Designing a minibinder against a DUF600 family protein

This site on a DUF600 family protein from Gammaproteobacteria poses a problem of mixed chemistry. Acidic side chains, basic side chains and hydrophobic patches share a surface built from helices, strands and loops. A binder has to cover the greasy parts while leaving each charge either a partner or access to water.

The target sequence: MSFDEIYLSIAGNMLENIQSKDWITSHIDVEYYGEDALEMGGGFTTKDNLFTSFKFRKFDRRIINDFHRLHQMTIENNFSKWNRAKFTLEPTGKFNMEFEWDQALFDEVERLNNE

The starting design, a 94-residue minibinder: MSLVDEAADEYGVDNEAFRRLMRALEEKVRGNPELEEAFRPLVEAVLKDEDFDPAMLGSAVKAKGKNPKIVLRIFKKKYADEPNLQRVLDRLLQ

Here is the predicted structure of the unmutated complex.
Amino acid sequence: MSFDEIYLSIAGNMLENIQSKDWITSHIDVEYYGEDALEMGGGFTTKDNLFTSFKFRKFDRRIINDFHRLHQMTIENNFSKWNRAKFTLEPTGKFNMEFEWDQALFDEVERLNNE
Amino acid sequence: MSLVDEAADEYGVDNEAFRRLMRALEEKVRGNPELEEAFRPLVEAVLKDEDFDPAMLGSAVKAKGKNPKIVLRIFKKKYADEPNLQRVLDRLLQ
């Protein structure tokens, strides 16, 4: 499975969870805690500038595997490590994926794991 | 039937590993009336929160012998504006 195939899988899940045809942007934020634990946030913004949060409990559960697989592929391809991601999708189908390493998050997770 | 199982049934949360974790946390507050009182709203908040899916927690809820502190840290972030929930979460993190 390629990165592009995963990005399309994420985008499809988001599109199925946007009930407004007036939306102008959407995103998912991910914090990766290790051991397959992650936190998701995000939603979509409509033309009236109102933000609606995604109800992730209603997503196809593949969304969890999609981000886990991206994380695995980062390791397998020796790309820069990350523990934060932001996937942005527009109605045109244009998307962007940003990865970030947050050292403070890593240090907190390591502390909790060693207690 | 425990508080956790009743709430999980009501909100349609069927993840058994997550229920087991929450039942273990319920046992840790047993015998402390103040914490028991605060734990009930925590259970309700978590299980009714449609923005959260317990499956996101992955193997953190399944790991044998592991402290559930990662899960509790995630809850602390999610409920940062709830002082009563923060108190019970802080106690459980100790």

All structures here are computed, so every effect on binding is a prediction rather than a measurement. Each mutant is built on the running best and compared with it, and substitutions always refer to the binder.

The first mutant is L47→A, in helix 3, where the leucine's backbone hydrogen bonds to target R57. The modelled interface improves, and this becomes the running best. Alanine keeps the bond, which needs no particular side chain. Binder D53 and K77 lose some packing against the target, so the contacts do not explain the gain.

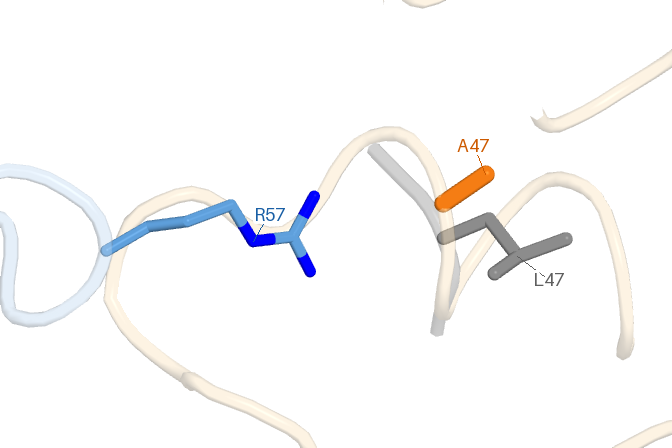
L47→A beside target R57, with the old side chain gray, the new one orange and target residues blue. Each close-up shows one of several predicted models, with close polar atoms joined by dashes; the text counts only contacts that most of the models share.

L57→M changes a loop residue that grazes target D36, A37 and L38. Predicted affinity is about the same, and leucine stays. Methionine also reaches target E39, but its contacts are all faint.

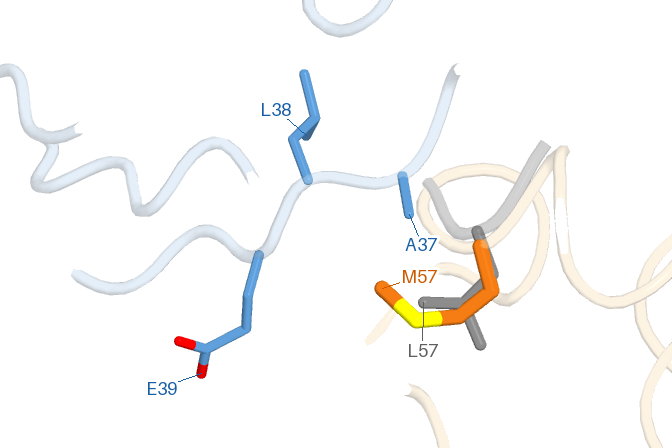
L57→M with target A37, L38 and E39.

D49→Y/A55→M alters a loop in which D49 hydrogen bonds through its backbone to target R57 and A55 rests against target R61. The pair is predicted to weaken binding. Both contacts survive, leaving the cause unclear, and neither substitution can be blamed alone.

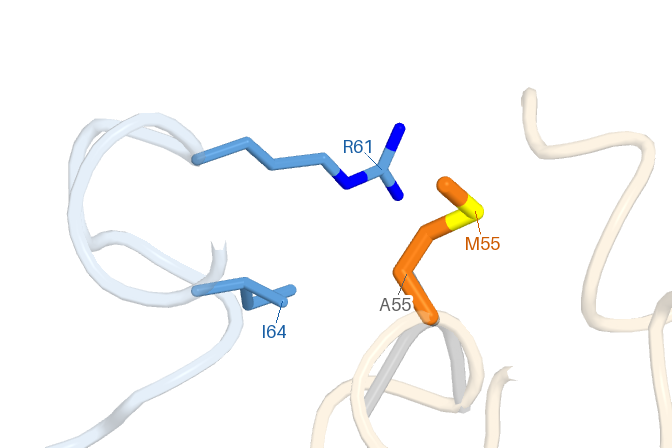
A55→M with target R61 and I64.

D49→W changes only the aspartate, whose backbone meets target R57. Predicted affinity decreases. Tryptophan keeps that bond, as tyrosine did. Perhaps a small, acidic residue suits a loop beside an arginine better than either aromatic ring.

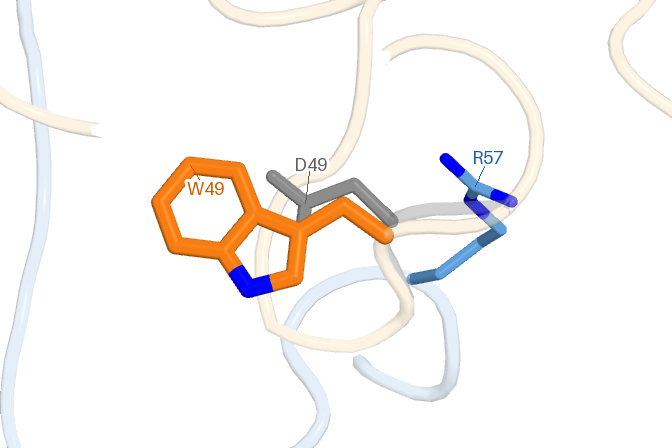
D49→W with target R57.

A7→Q/K78→R combines a helix 1 position that has no lasting target contact with a helix 4 lysine that only brushes target E39 in the running best. The result is a predicted gain, and both substitutions carry forward. R78 forms a salt bridge with target E39 and hydrogen bonds to the backbone of target M40. Arginine's broad, donor-rich tip is a plausible cause, although its effect is not separated from that of Q7.

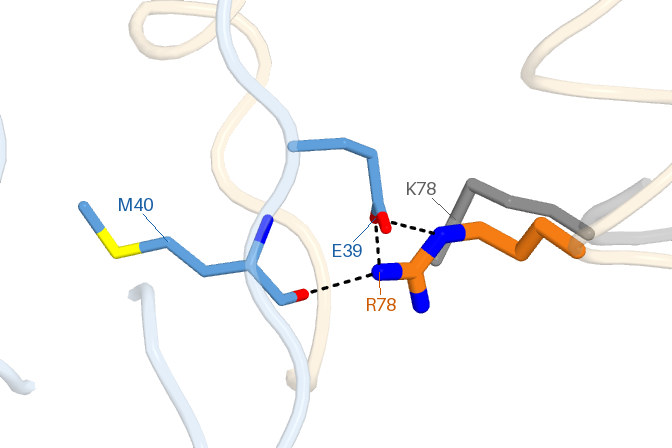
K78→R with target E39 and M40.

L93→M replaces a helix 5 leucine with no consistent partner on the target. The modelled interface is about as good as before, so the substitution is dropped. Methionine skims target L112, and contacts gained elsewhere, including a salt bridge from binder R73 to target E31, bring no clear benefit.

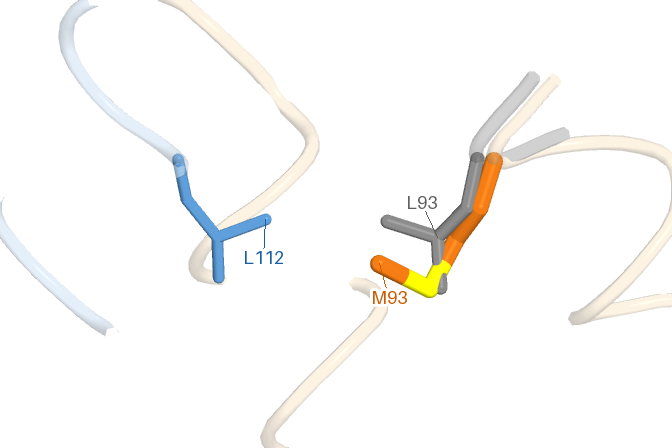
L93→M with target L112.

L57→Q returns to the leucine lying loosely beside target D36, A37 and L38. This mutant is expected to be a weaker binder, even though glutamine adds a hydrogen bond to the backbone of target L38. That bond may not repay the cost of taking an amide out of water.

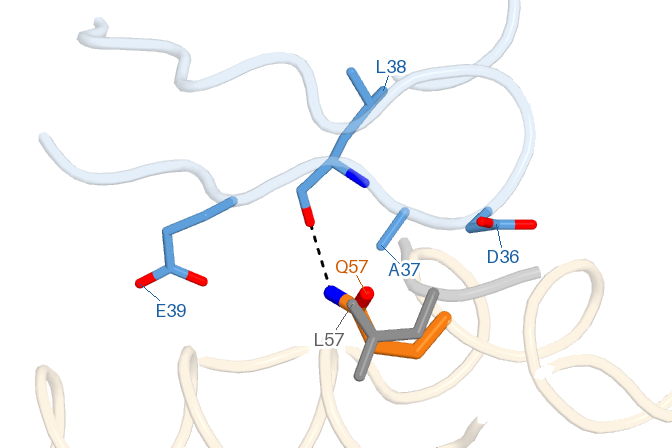
L57→Q with target D36, A37, L38 and E39.

M56→D replaces a loop methionine that nestles among target L38, M40, F56 and I64 and shares a backbone hydrogen bond with L38. The predicted loss is large. Aspartate keeps the bond and still touches L38 and I64, but gives up M40 and F56, while binder A55 leaves target R61. A short, charged side chain probably underfills this hydrophobic pocket and is costly to bury.

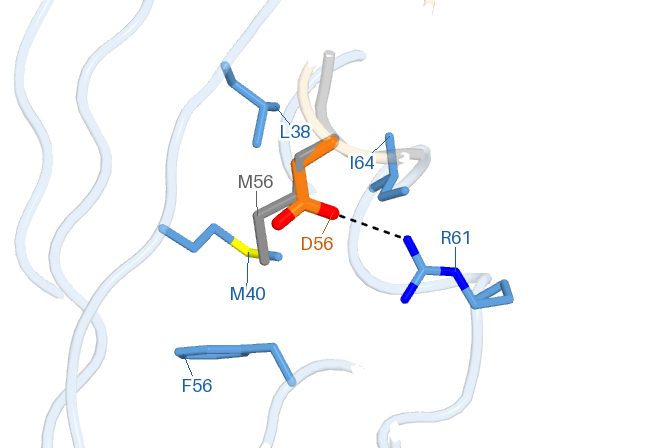
M56→D with target L38, M40, F56, R61 and I64.

In F52→Y/R73→K, the original loop phenylalanine offers its backbone to target R57, while the helix 4 arginine lies against target E108 and L112 and forms a salt bridge with E108. The modelled interface deteriorates. Those interactions all persist, and tyrosine adds packing against target E39, so the contacts reveal neither the reason nor the substitution responsible.

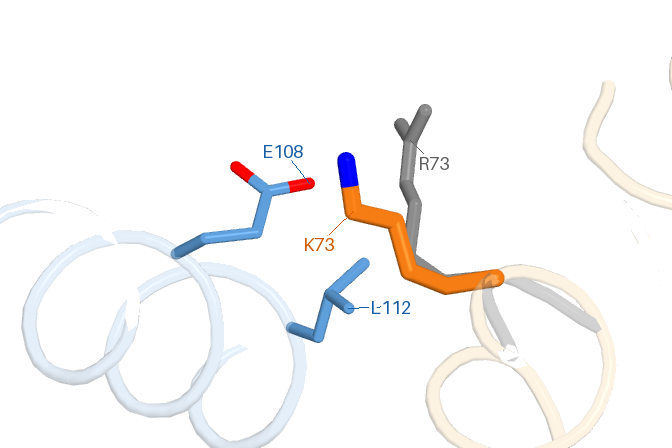
R73→K with target E108 and L112.

I74→F puts a ring in helix 4, where isoleucine sits against target Y33 and E39. Predicted affinity decreases sharply. The mutant cannot be placed on the target with confidence, so its contacts are unknown. One possibility is that the space is too tight for phenylalanine.

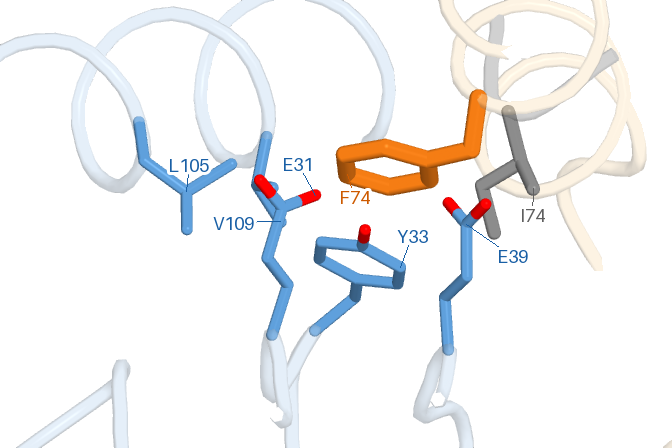
I74→F with target E31, Y33, E39, L105 and V109.

K69→W exchanges a helix 4 lysine that leans on target L112 and pairs with the charge of target E115. It is predicted to weaken binding. Tryptophan finds no stable contact. Lysine seems suited to both neighbours, offering a hydrocarbon stem to the leucine and a positive tip to the glutamate.

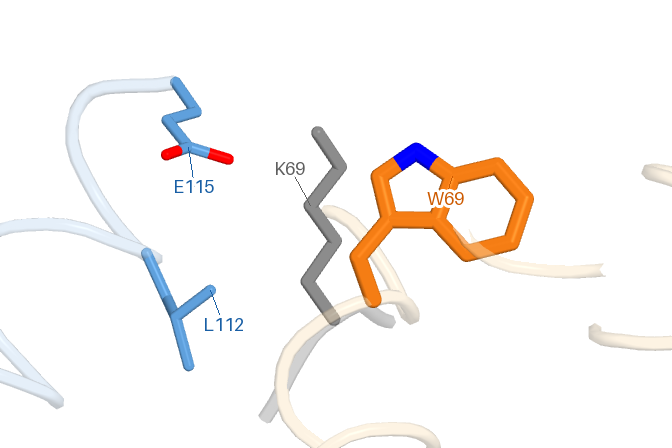
K69→W with target L112 and E115.

D51→M alters a loop residue in light contact with target S53 through F56. Predicted affinity hardly moves, and aspartate remains. Methionine settles against target S53, apparently too modest a contact to matter.

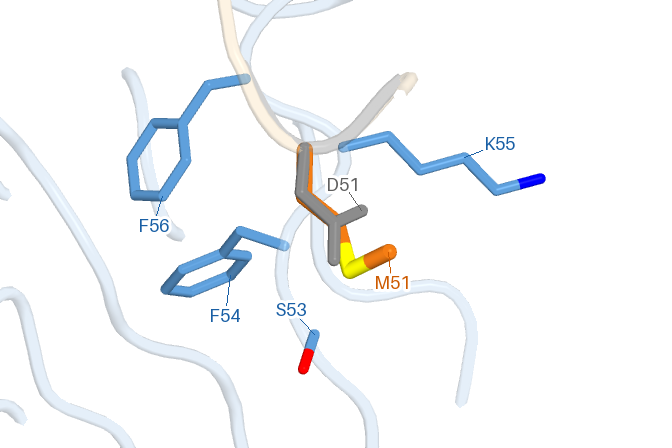
D51→M with target S53, F54, K55 and F56.

N67→H replaces a loop asparagine that hydrogen bonds to the backbone of target L112. There is no clear predicted gain or loss, and the running best stands. Histidine loses the bond and only grazes target N113, which suggests that the bond contributes little.

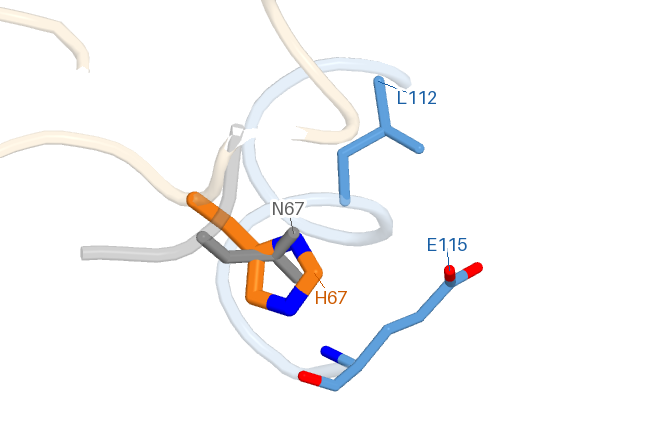
N67→H with target L112 and E115.

I70→W enlarges a helix 4 residue that touches target Y33 and L112. A weaker binder is expected. Tryptophan keeps both contacts, reaches target A37 and hydrogen bonds to target N113, while binder N67 loses its bond to L112. Since that bond appeared dispensable in the previous mutant, strain from fitting the large ring may be the better explanation.

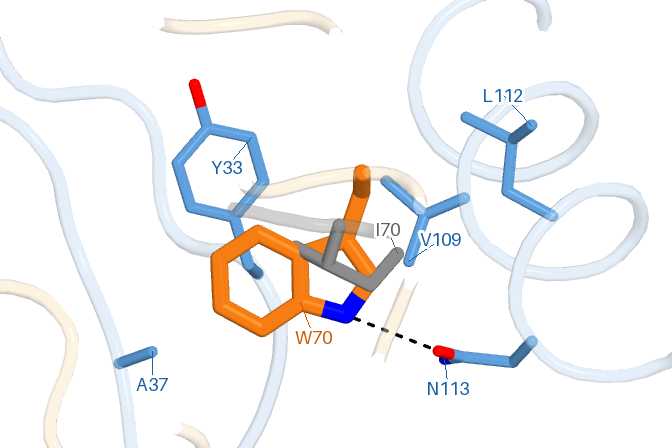
I70→W with target Y33, A37, V109, L112 and N113.

P54→D/R78→H changes a loop proline that just reaches target R57, along with the arginine holding target E39 and M40. The modelled interface deteriorates greatly. D54 gains packing and a salt bridge with R57, but H78 has no persistent contact. Backbone pairing also disappears between binder E50 and target F56 and R57, and between binder M56 and target L38. Losing proline's rigidity, arginine's reach and charge, or both could unseat the loop.

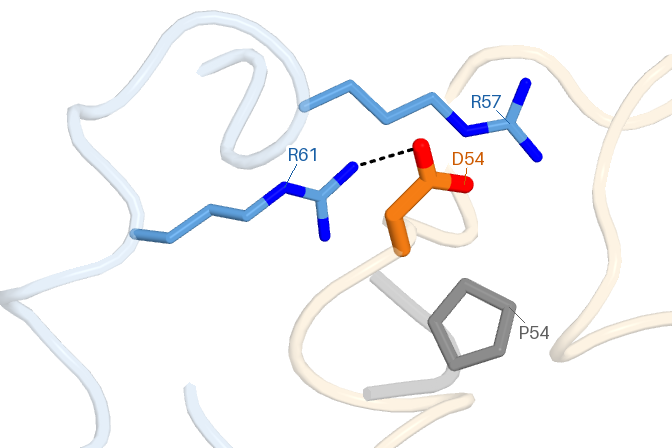
P54→D with target R57 and R61.

A8→M lengthens a helix 1 residue that does not engage the target. Predicted affinity increases, making this the running best. Methionine does not engage the target either, and binder I70 and I74 lose packing against target Y33 and E39, respectively. An effect on the binder's own fold is conceivable, but the contacts offer no explanation.

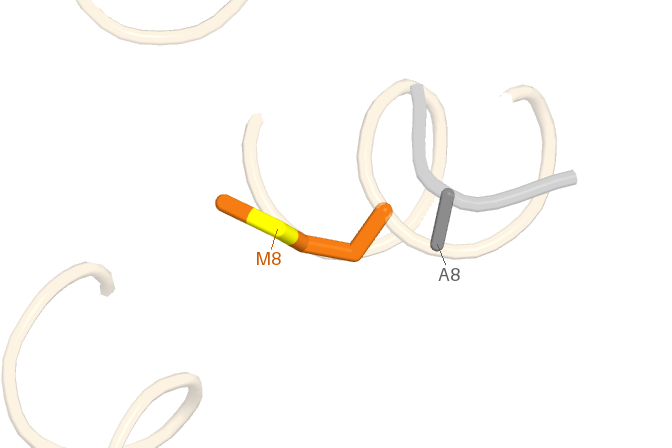
A8→M, with no target residue near enough to draw.

L3→F also changes a helix 1 residue away from the interface. Predicted binding is essentially unchanged, and leucine is retained. The new ring likewise finds no partner on the target.

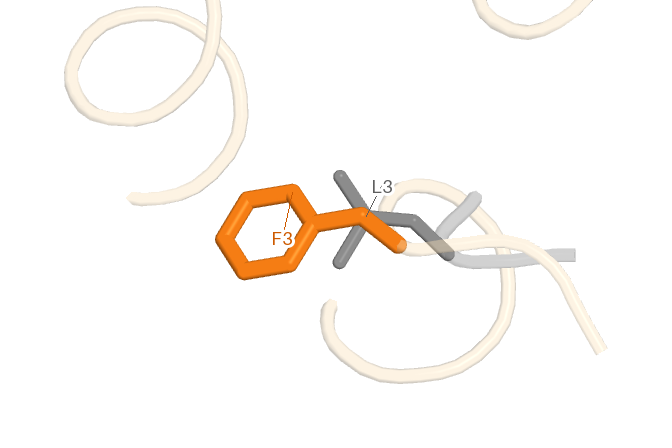
L3→F, with no target residue near enough to draw.

The best design overall carries A7→Q/A8→M/L47→A/K78→R and is expected to be a much stronger binder than the starting design, with a confidently modelled interface.

Its sequence: MSLVDEQMDEYGVDNEAFRRLMRALEEKVRGNPELEEAFRPLVEAVAKDEDFDPAMLGSAVKAKGKNPKIVLRIFKKRYADEPNLQRVLDRLLQ

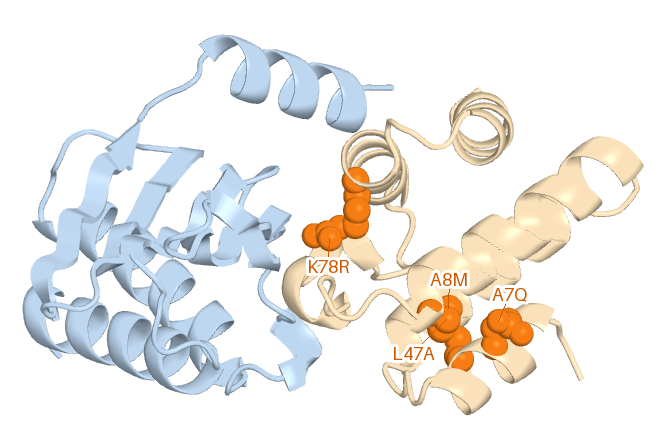
The whole final complex, with the target pale blue, the binder pale orange and side chains that differ from the start shown as orange spheres.

Against this target, the predictions favor a binder that grips with a loop and a helix. In and just before the loop, the backbones of binder residues 46, 47, 49, 50 and 52 hydrogen bond to target R57, while binder D51 and D53 pair with target K55 and R61. Alanine is preferred to leucine at binder position 47, and aspartate to tryptophan at 49. Position 56 calls for a hydrophobic side chain such as methionine to fill the pocket of target L38, M40, F56 and I64.

Along helix 4, the models favor positive side chains facing acids: binder K69, R73, K77 and R78 meet target E115, E108, E31 and E39, respectively. The case for arginine specifically at 73 and 78, like that for proline at 54, rests on paired substitutions. Among these charges, isoleucine suits binder position 70, against target V109 and L112, and position 74, against target Y33. The predictions argue against aspartate at binder position 56, glutamine at 57 and bulky aromatics at 69, 70 or 74, even where the substitution adds a hydrogen bond.